Student: The target is a DUF669 domain-containing protein from Megasphaera, possibly just one domain of it: MELNDVLSFDEAIEIMDEPEYLELAPGEYDFTVRDVAFSTYEGSSKIPSCPMVEARLSVVTDEGETEIIDRFYYCRKMRYKLSSFARTLGLARVGDKITIEWKKLIAKQGRARISLREYNGKKYNQIDRYIVPTDEPAPF

The starting design is an 89-residue minibinder: SMEYMMEVAEALKEMTGEEAVEYLESVIEEVGDQEERYQAEALLGMIRAFGNEALLEYLEDVETEEDLKDFLHFLMEQLYGPEWEAAHQ

Predicted structure:
Amino acid sequence: MELNDVLSFDEAIEIMDEPEYLELAPGEYDFTVRDVAFSTYEGSSKIPSCPMVEARLSVVTDEGETEIIDRFYYCRKMRYKLSSFARTLGLARVGDKITIEWKKLIAKQGRARISLREYNGKKYNQIDRYIVPTDEPAPF
Amino acid sequence: SMEYMMEVAEALKEMTGEEAVEYLESVIEEVGDQEERYQAEALLGMIRAFGNEALLEYLEDVETEEDLKDFLHFLMEQLYGPEWEAAHQ
Repeated sequence: MELNDVLSFDEAIEIMDEPEYLELAPGEYDFTVRDVAFSTYEGSSKIPSCPMVEARLSVVTDEGETEIIDRFYYCRKMRYKLSSFARTLGLARVGDKITIEWKKLIAKQGRARISLREYNGKKYNQIDRYIVPTDEPAPF
Repeated sequence: SMEYMMEVAEALKEMTGEEAVEYLESVIEEVGDQEERYQAEALLGMIRAFGNEALLEYLEDVETEEDLKDFLHFLMEQLYGPEWEAAHQ
């Protein structure tokens, strides 16, 4: 354990505000599905309007808990994201055909690579990709 | 510029996944324009998240600078997430 994990009663403490935003160092994290919401993606010039799911994913670290929202688009060009999400949650393996029962995913765990991304000075925790098992049998 | 990003997109069509990663990493290091850097990072993120074949399927449909602009905006949403998208509509 690190030398500074324990404080003493005699130690002066710094009085500080609440952390505004838990920033995640780039790396691989376990996550838990907290909630799902069904909506419609309105589309753009080359991406058709399609059903969409927003998933709220909880990541717990030594420094606290944060939530990341990710979107899953039911259109052909985004099918690989649906596949990798199903695989990281242990719902399927390569070669399977499944219908994802989104409401049953609450509390299931998966793994993802997460980065802290910056745009014009503002920072965002975001999923880079889901970590999928290598060609192992689907867990039943 | 979108003219430059069209050149990048056309070059990517001729590349393997390994070549595309190396090319985009060099673009990110060398361009002076910050928006072009963000856009190149988004293209690279697409390859890392979904693979080069997924990127090529999208690029096949890109014919004009407006097509590419819309596609890059969508990729930025994927790279930075819904919170970024809500702030930059």

How does it sit on the target?

Tutor: The structures and outcomes here are all computational predictions, and none has been measured experimentally. The binder uses helices 3 to 6. Its Tyr58 and Phe74 lie against target Ile47 and Met78, while its Tyr80 and Trp84 meet target Tyr119 and Tyr124. Binder Glu57, Asp61 and Glu85 form salt bridges with target Arg79, Lys77 and Arg71, respectively. Each candidate is compared with the parent sequence, the best design so far.

Student: What does W84N, in helix 6, do?

Tutor: It scores below the starting design. The tryptophan rests against target Tyr119 and Tyr124, but with asparagine the model cannot place the binder reliably. A small amide probably cannot replace that broad aromatic surface.

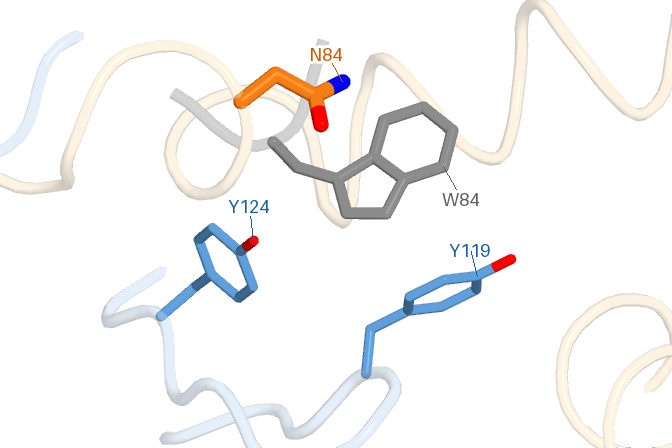
W84N overlaid on the parent's pose near target Tyr119 and Tyr124, with the old side chain gray, the new one orange and target residues blue. Throughout, dashed lines are the polar contacts of just the one model drawn; the description keeps to bonds found in a majority of the models.

Student: And E35F, in helix 3?

Tutor: By the model, this candidate is less likely to bind. Glu35 hydrogen-bonds to target Tyr119, which a phenylalanine side chain cannot do. The candidate's position on the target is uncertain, so the cause stays open.

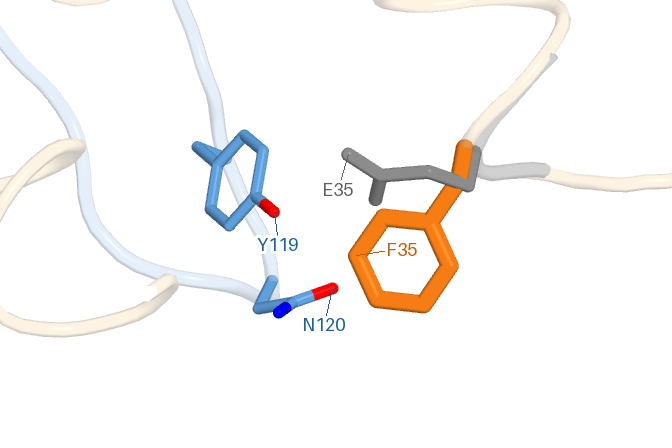
E35F overlaid on the parent's pose, beside target Tyr119 and Asn120.

Student: What about L79Y, in helix 5?

Tutor: It scores above the parent sequence and is carried forward. Like leucine, tyrosine lies against target Arg117 and hydrogen-bonds to it through the backbone. Elsewhere, binder Glu77 gains a salt bridge to target Arg71. That may help, as may a ring beside arginine's flat, charged end.

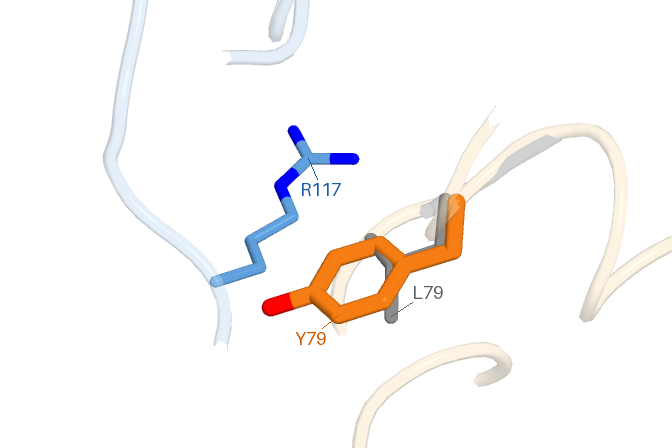
L79Y beside target Arg117.

Student: How does Y58F, in helix 4, fare?

Tutor: It is far more likely to bind, by the model, and becomes the parent sequence. In the L79Y design, Tyr58 touches target Lys77 and Met78; phenylalanine keeps both and also reaches Ile47. Shedding the hydroxyl plausibly lets the ring settle better into this largely nonpolar patch.

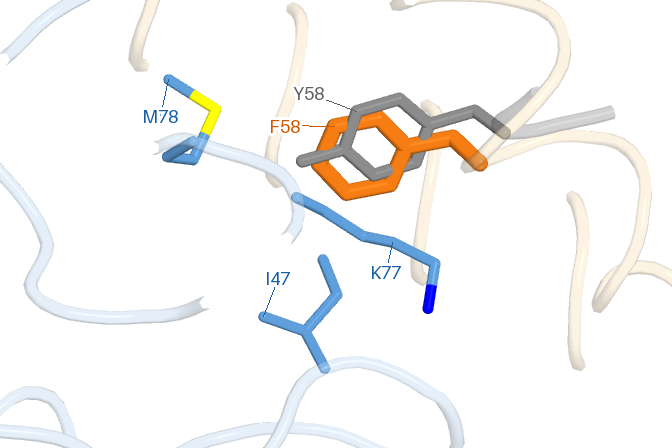
Y58F among target Ile47, Lys77 and Met78.

Student: What happens with E85R, in helix 6?

Tutor: The candidate scores below the parent sequence. Glutamate's salt bridge to target Arg71 gives way to contact between two positive side chains, so repulsion is a likely cause. Binder Tyr38 also loses a hydrogen bond to target Asn120, though binder Asp70 gains bonds to target Ser44 and Lys46.

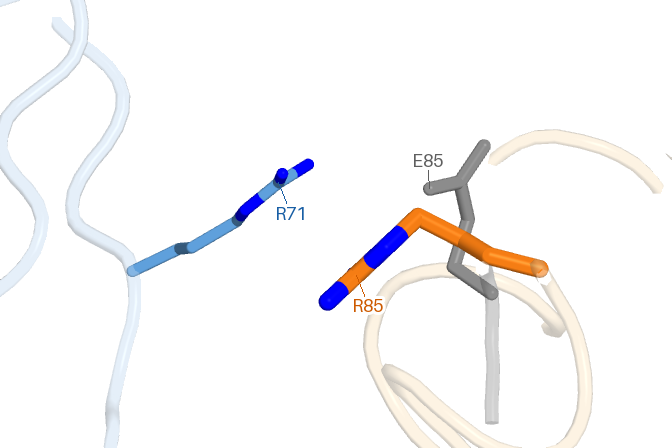
E85R next to target Arg71.

Student: And F50N, in helix 3?

Tutor: It scores about level, so Phe50 stays. The ring leans on the target's Tyr80 and Lys81, which asparagine only grazes. Other contacts come and go, and new ones, such as binder Met46 against target Met78, may compensate.

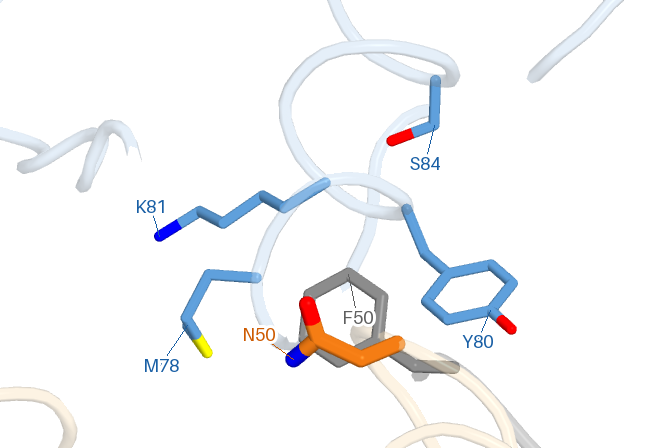
F50N with target Met78, Tyr80, Lys81 and Ser84.

Student: What does H88N do in the binder's closing loop?

Tutor: The predicted chance of binding hardly moves, and His88 remains. Both side chains rest on target Tyr119, suggesting that this contact does not need a ring.

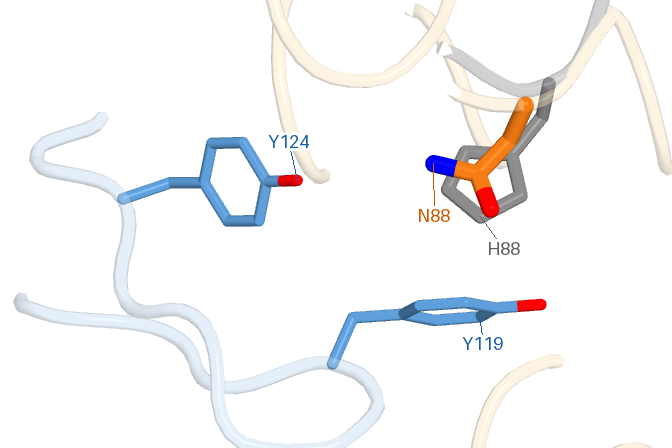
H88N near target Tyr119 and Tyr124.

Student: What about E77W, in helix 5?

Tutor: It scores far below the parent sequence. Glu77 makes a salt bridge to target Arg71 and a hydrogen bond to target Tyr73. Tryptophan instead presses against both and against target Tyr41, while binder Glu35 and Tyr38 lose contacts with target Tyr119 and Asn120. Either the lost polar bonds or the added bulk could be responsible.

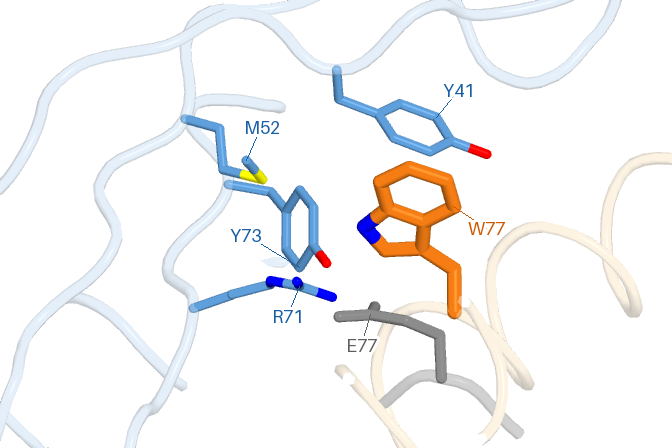
E77W among target Tyr41, Met52, Arg71 and Tyr73.

Student: And Y80K, in the same binder helix?

Tutor: The model makes this one far less likely to bind. Binder Tyr80 lies against target Arg117 and Tyr119, whereas lysine touches and hydrogen-bonds to target Tyr124. The salt bridge from binder Glu77 to target Arg71 also disappears. A ring probably fills this site better than a flexible chain that brings positive charge near an arginine.

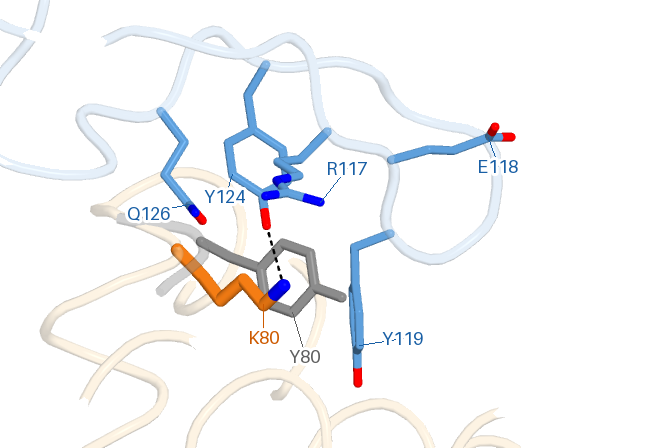
Y80K with target Arg117, Glu118, Tyr119, Tyr124 and Gln126.

Student: How does F71I, also in helix 5, compare?

Tutor: It scores above the parent sequence and is kept alongside L79Y and Y58F. Phe71 has no lasting contact with the target, but isoleucine meets Lys46 and Ile47 in a target loop. Its compact, branched shape seems to fit there, even though some neighboring contacts with that loop are lost. Binder Glu83 also picks up target Tyr124.

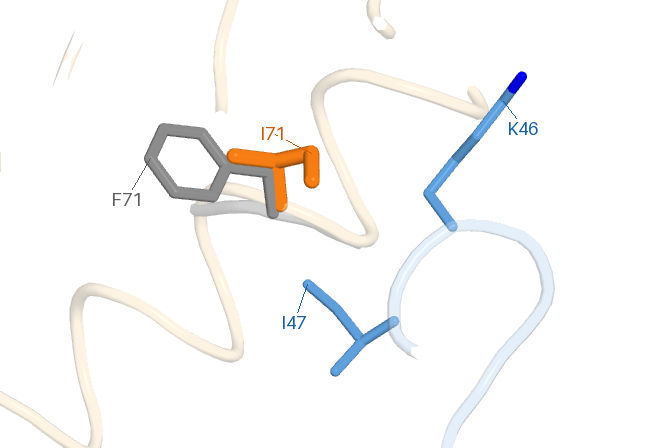
F71I beside target Lys46 and Ile47.

Student: What does W84Y do?

Tutor: It comes out about even, and Trp84 stays. Tyrosine keeps the contact with target Tyr119 but not Tyr124, which instead gains a backbone hydrogen bond with binder Tyr80. Set beside the asparagine result, this suggests that an aromatic ring matters here, though it need not be tryptophan's.

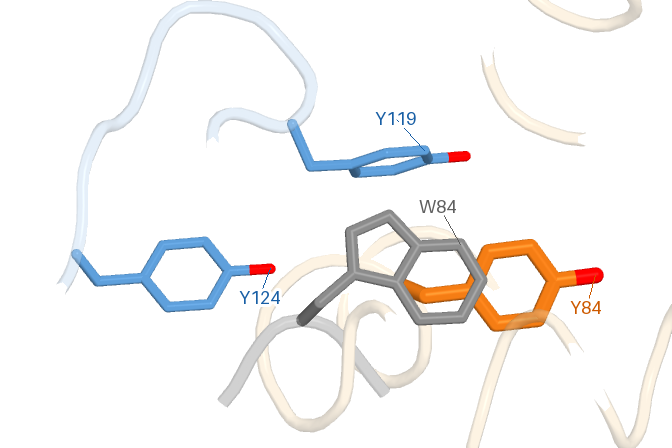
W84Y with target Tyr119 and Tyr124.

Student: And E77L?

Tutor: It is about as likely to bind as the parent sequence, by the model, and is not adopted. Leucine gives up the bonds to target Arg71 and Tyr73 and touches target Tyr41, while binder Gln78 shifts from target Tyr73 to Lys81. Those bonds therefore look dispensable, which points toward bulk as tryptophan's problem.

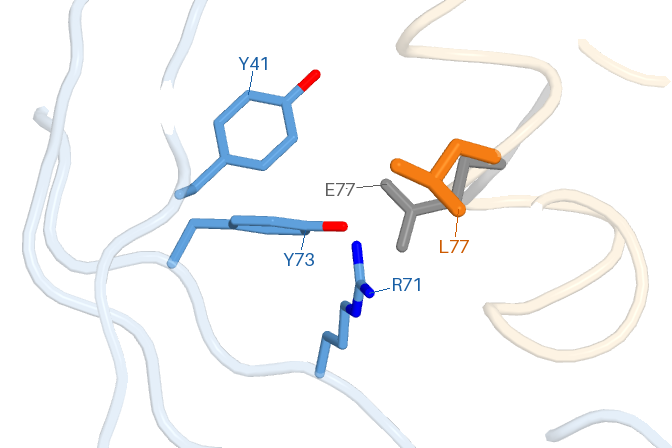
E77L near target Tyr41, Arg71 and Tyr73.

Student: What about H88N now that the parent sequence carries Ile71?

Tutor: Again it scores about the same, and histidine is retained. This time asparagine only brushes target Tyr119, so histidine's fuller contact appears to contribute little.

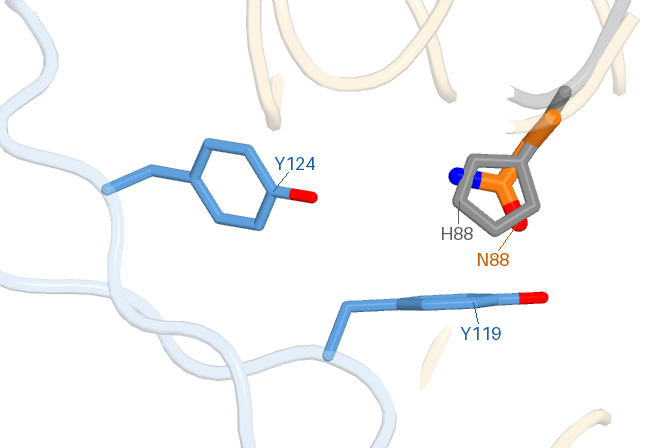
H88N beside target Tyr119 and Tyr124.

Student: How does F58L fare?

Tutor: This replacement scores below the parent sequence. Phenylalanine spans target Ile47, Lys77 and Met78, while leucine reaches only Lys77. Being nonpolar is apparently not enough, and the patch seems to need the breadth of a ring.

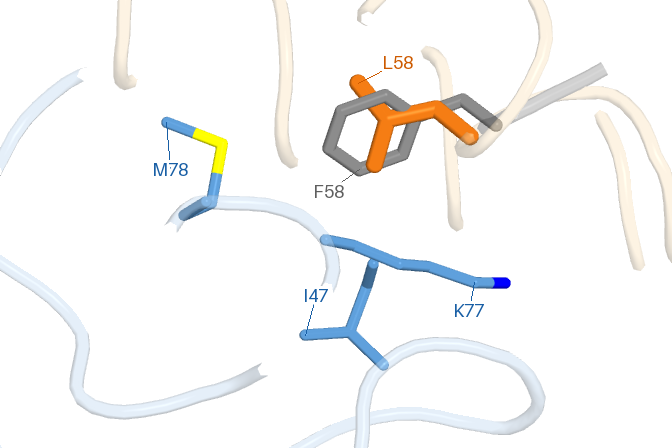
F58L with target Ile47, Lys77 and Met78.

Student: What happens with E77I?

Tutor: It scores on a par with the parent sequence, which keeps Glu77. Isoleucine loses glutamate's polar bonds and only skims target Tyr41, Arg71 and Tyr73, while binder Gln78 gains a hydrogen bond to that Tyr73. As with leucine, a medium-sized side chain seems tolerated.

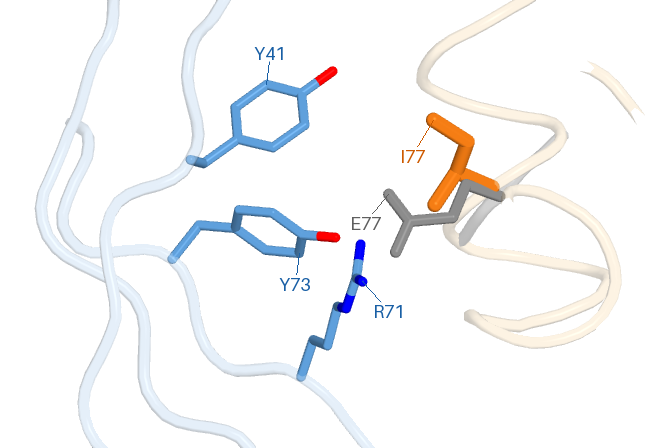
E77I among target Tyr41, Arg71 and Tyr73.

Student: And Q34H, in helix 3?

Tutor: The prediction is essentially unchanged, so Gln34 stays. Glutamine just reaches target Asn120, and histidine makes no consistent contact. The position probably lies too near the rim to matter much.

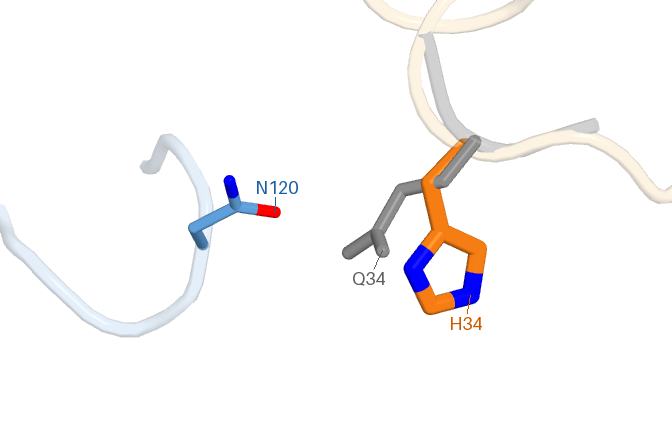
Q34H near target Asn120.

Student: What about Y38N, a turn along that helix?

Tutor: It scores roughly level and is not taken forward. Tyr38 hydrogen-bonds to target Glu118 and the backbone of Asn120, and lies against Tyr119 and Asn120. Asparagine keeps only the Tyr119 contact. The contacts do not explain why that loss costs so little.

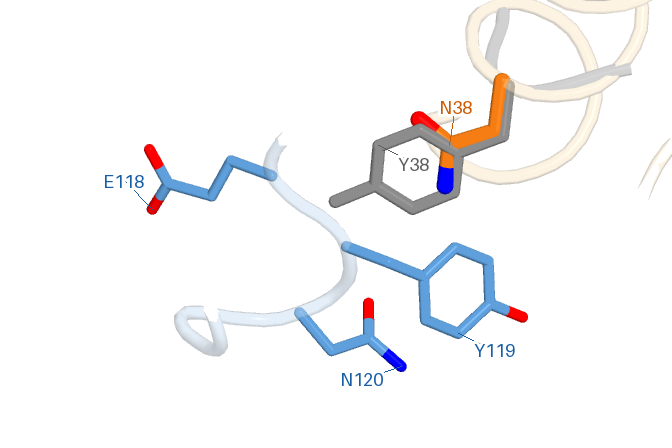
Y38N with target Glu118, Tyr119 and Asn120.

Student: And E35L?

Tutor: By the model, it is about equally likely to bind, and Glu35 remains. Leucine loses the hydrogen bond to target Tyr119 and scarcely meets the ring, while binder Glu77 trades target Arg71 and Tyr73 for Tyr41. So the missing bond alone probably does not explain E35F; phenylalanine's size or shape may, although the parent sequences differ.

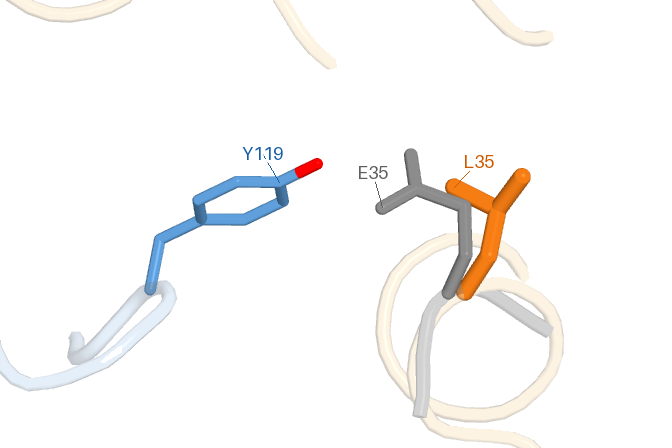
E35L beside target Tyr119.

Student: Which design comes out best overall?

Tutor: The one carrying Y58F, F71I and L79Y, which scores far above the start and has a confidently predicted interface: SMEYMMEVAEALKEMTGEEAVEYLESVIEEVGDQEERYQAEALLGMIRAFGNEALLEFLEDVETEEDLKDILHFLMEQYYGPEWEAAHQ

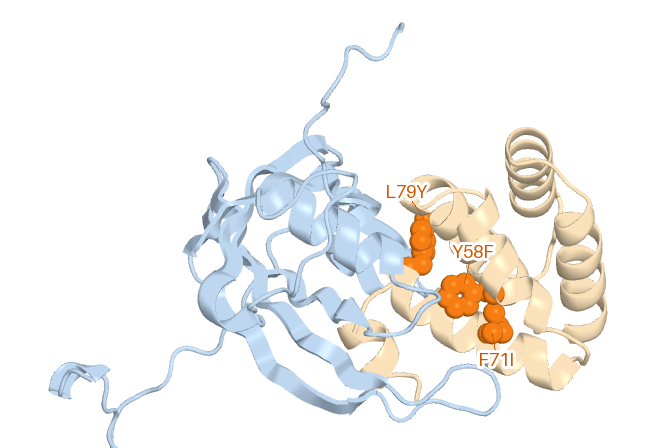
The whole complex, with the target pale blue, the binder pale orange and the side chains from Y58F, F71I and L79Y as orange spheres.

Student: What does this target want from a binder?

Tutor: The predictions favor nonpolar cover around target Ile47 and Met78, supplied by binder Phe58, Ile71 and Phe74, though Phe74 is never varied. Phenylalanine is preferred to tyrosine or leucine at 58, and isoleucine to phenylalanine at 71. Around target Arg117, Tyr119 and Tyr124, they favor aromatic binder residues: tyrosine at 79 and 80, and tryptophan or tyrosine at 84. Opposite target Arg71, glutamate suits binder position 85 better than arginine.

Binder positions 34, 38, 50 and 88 tolerate the replacements tried, as do 35 with leucine and 77 with leucine or isoleucine. The predictions weigh most heavily against tryptophan at 77 and lysine at 80, and also against phenylalanine at 35, leucine at 58, asparagine at 84 and arginine at 85.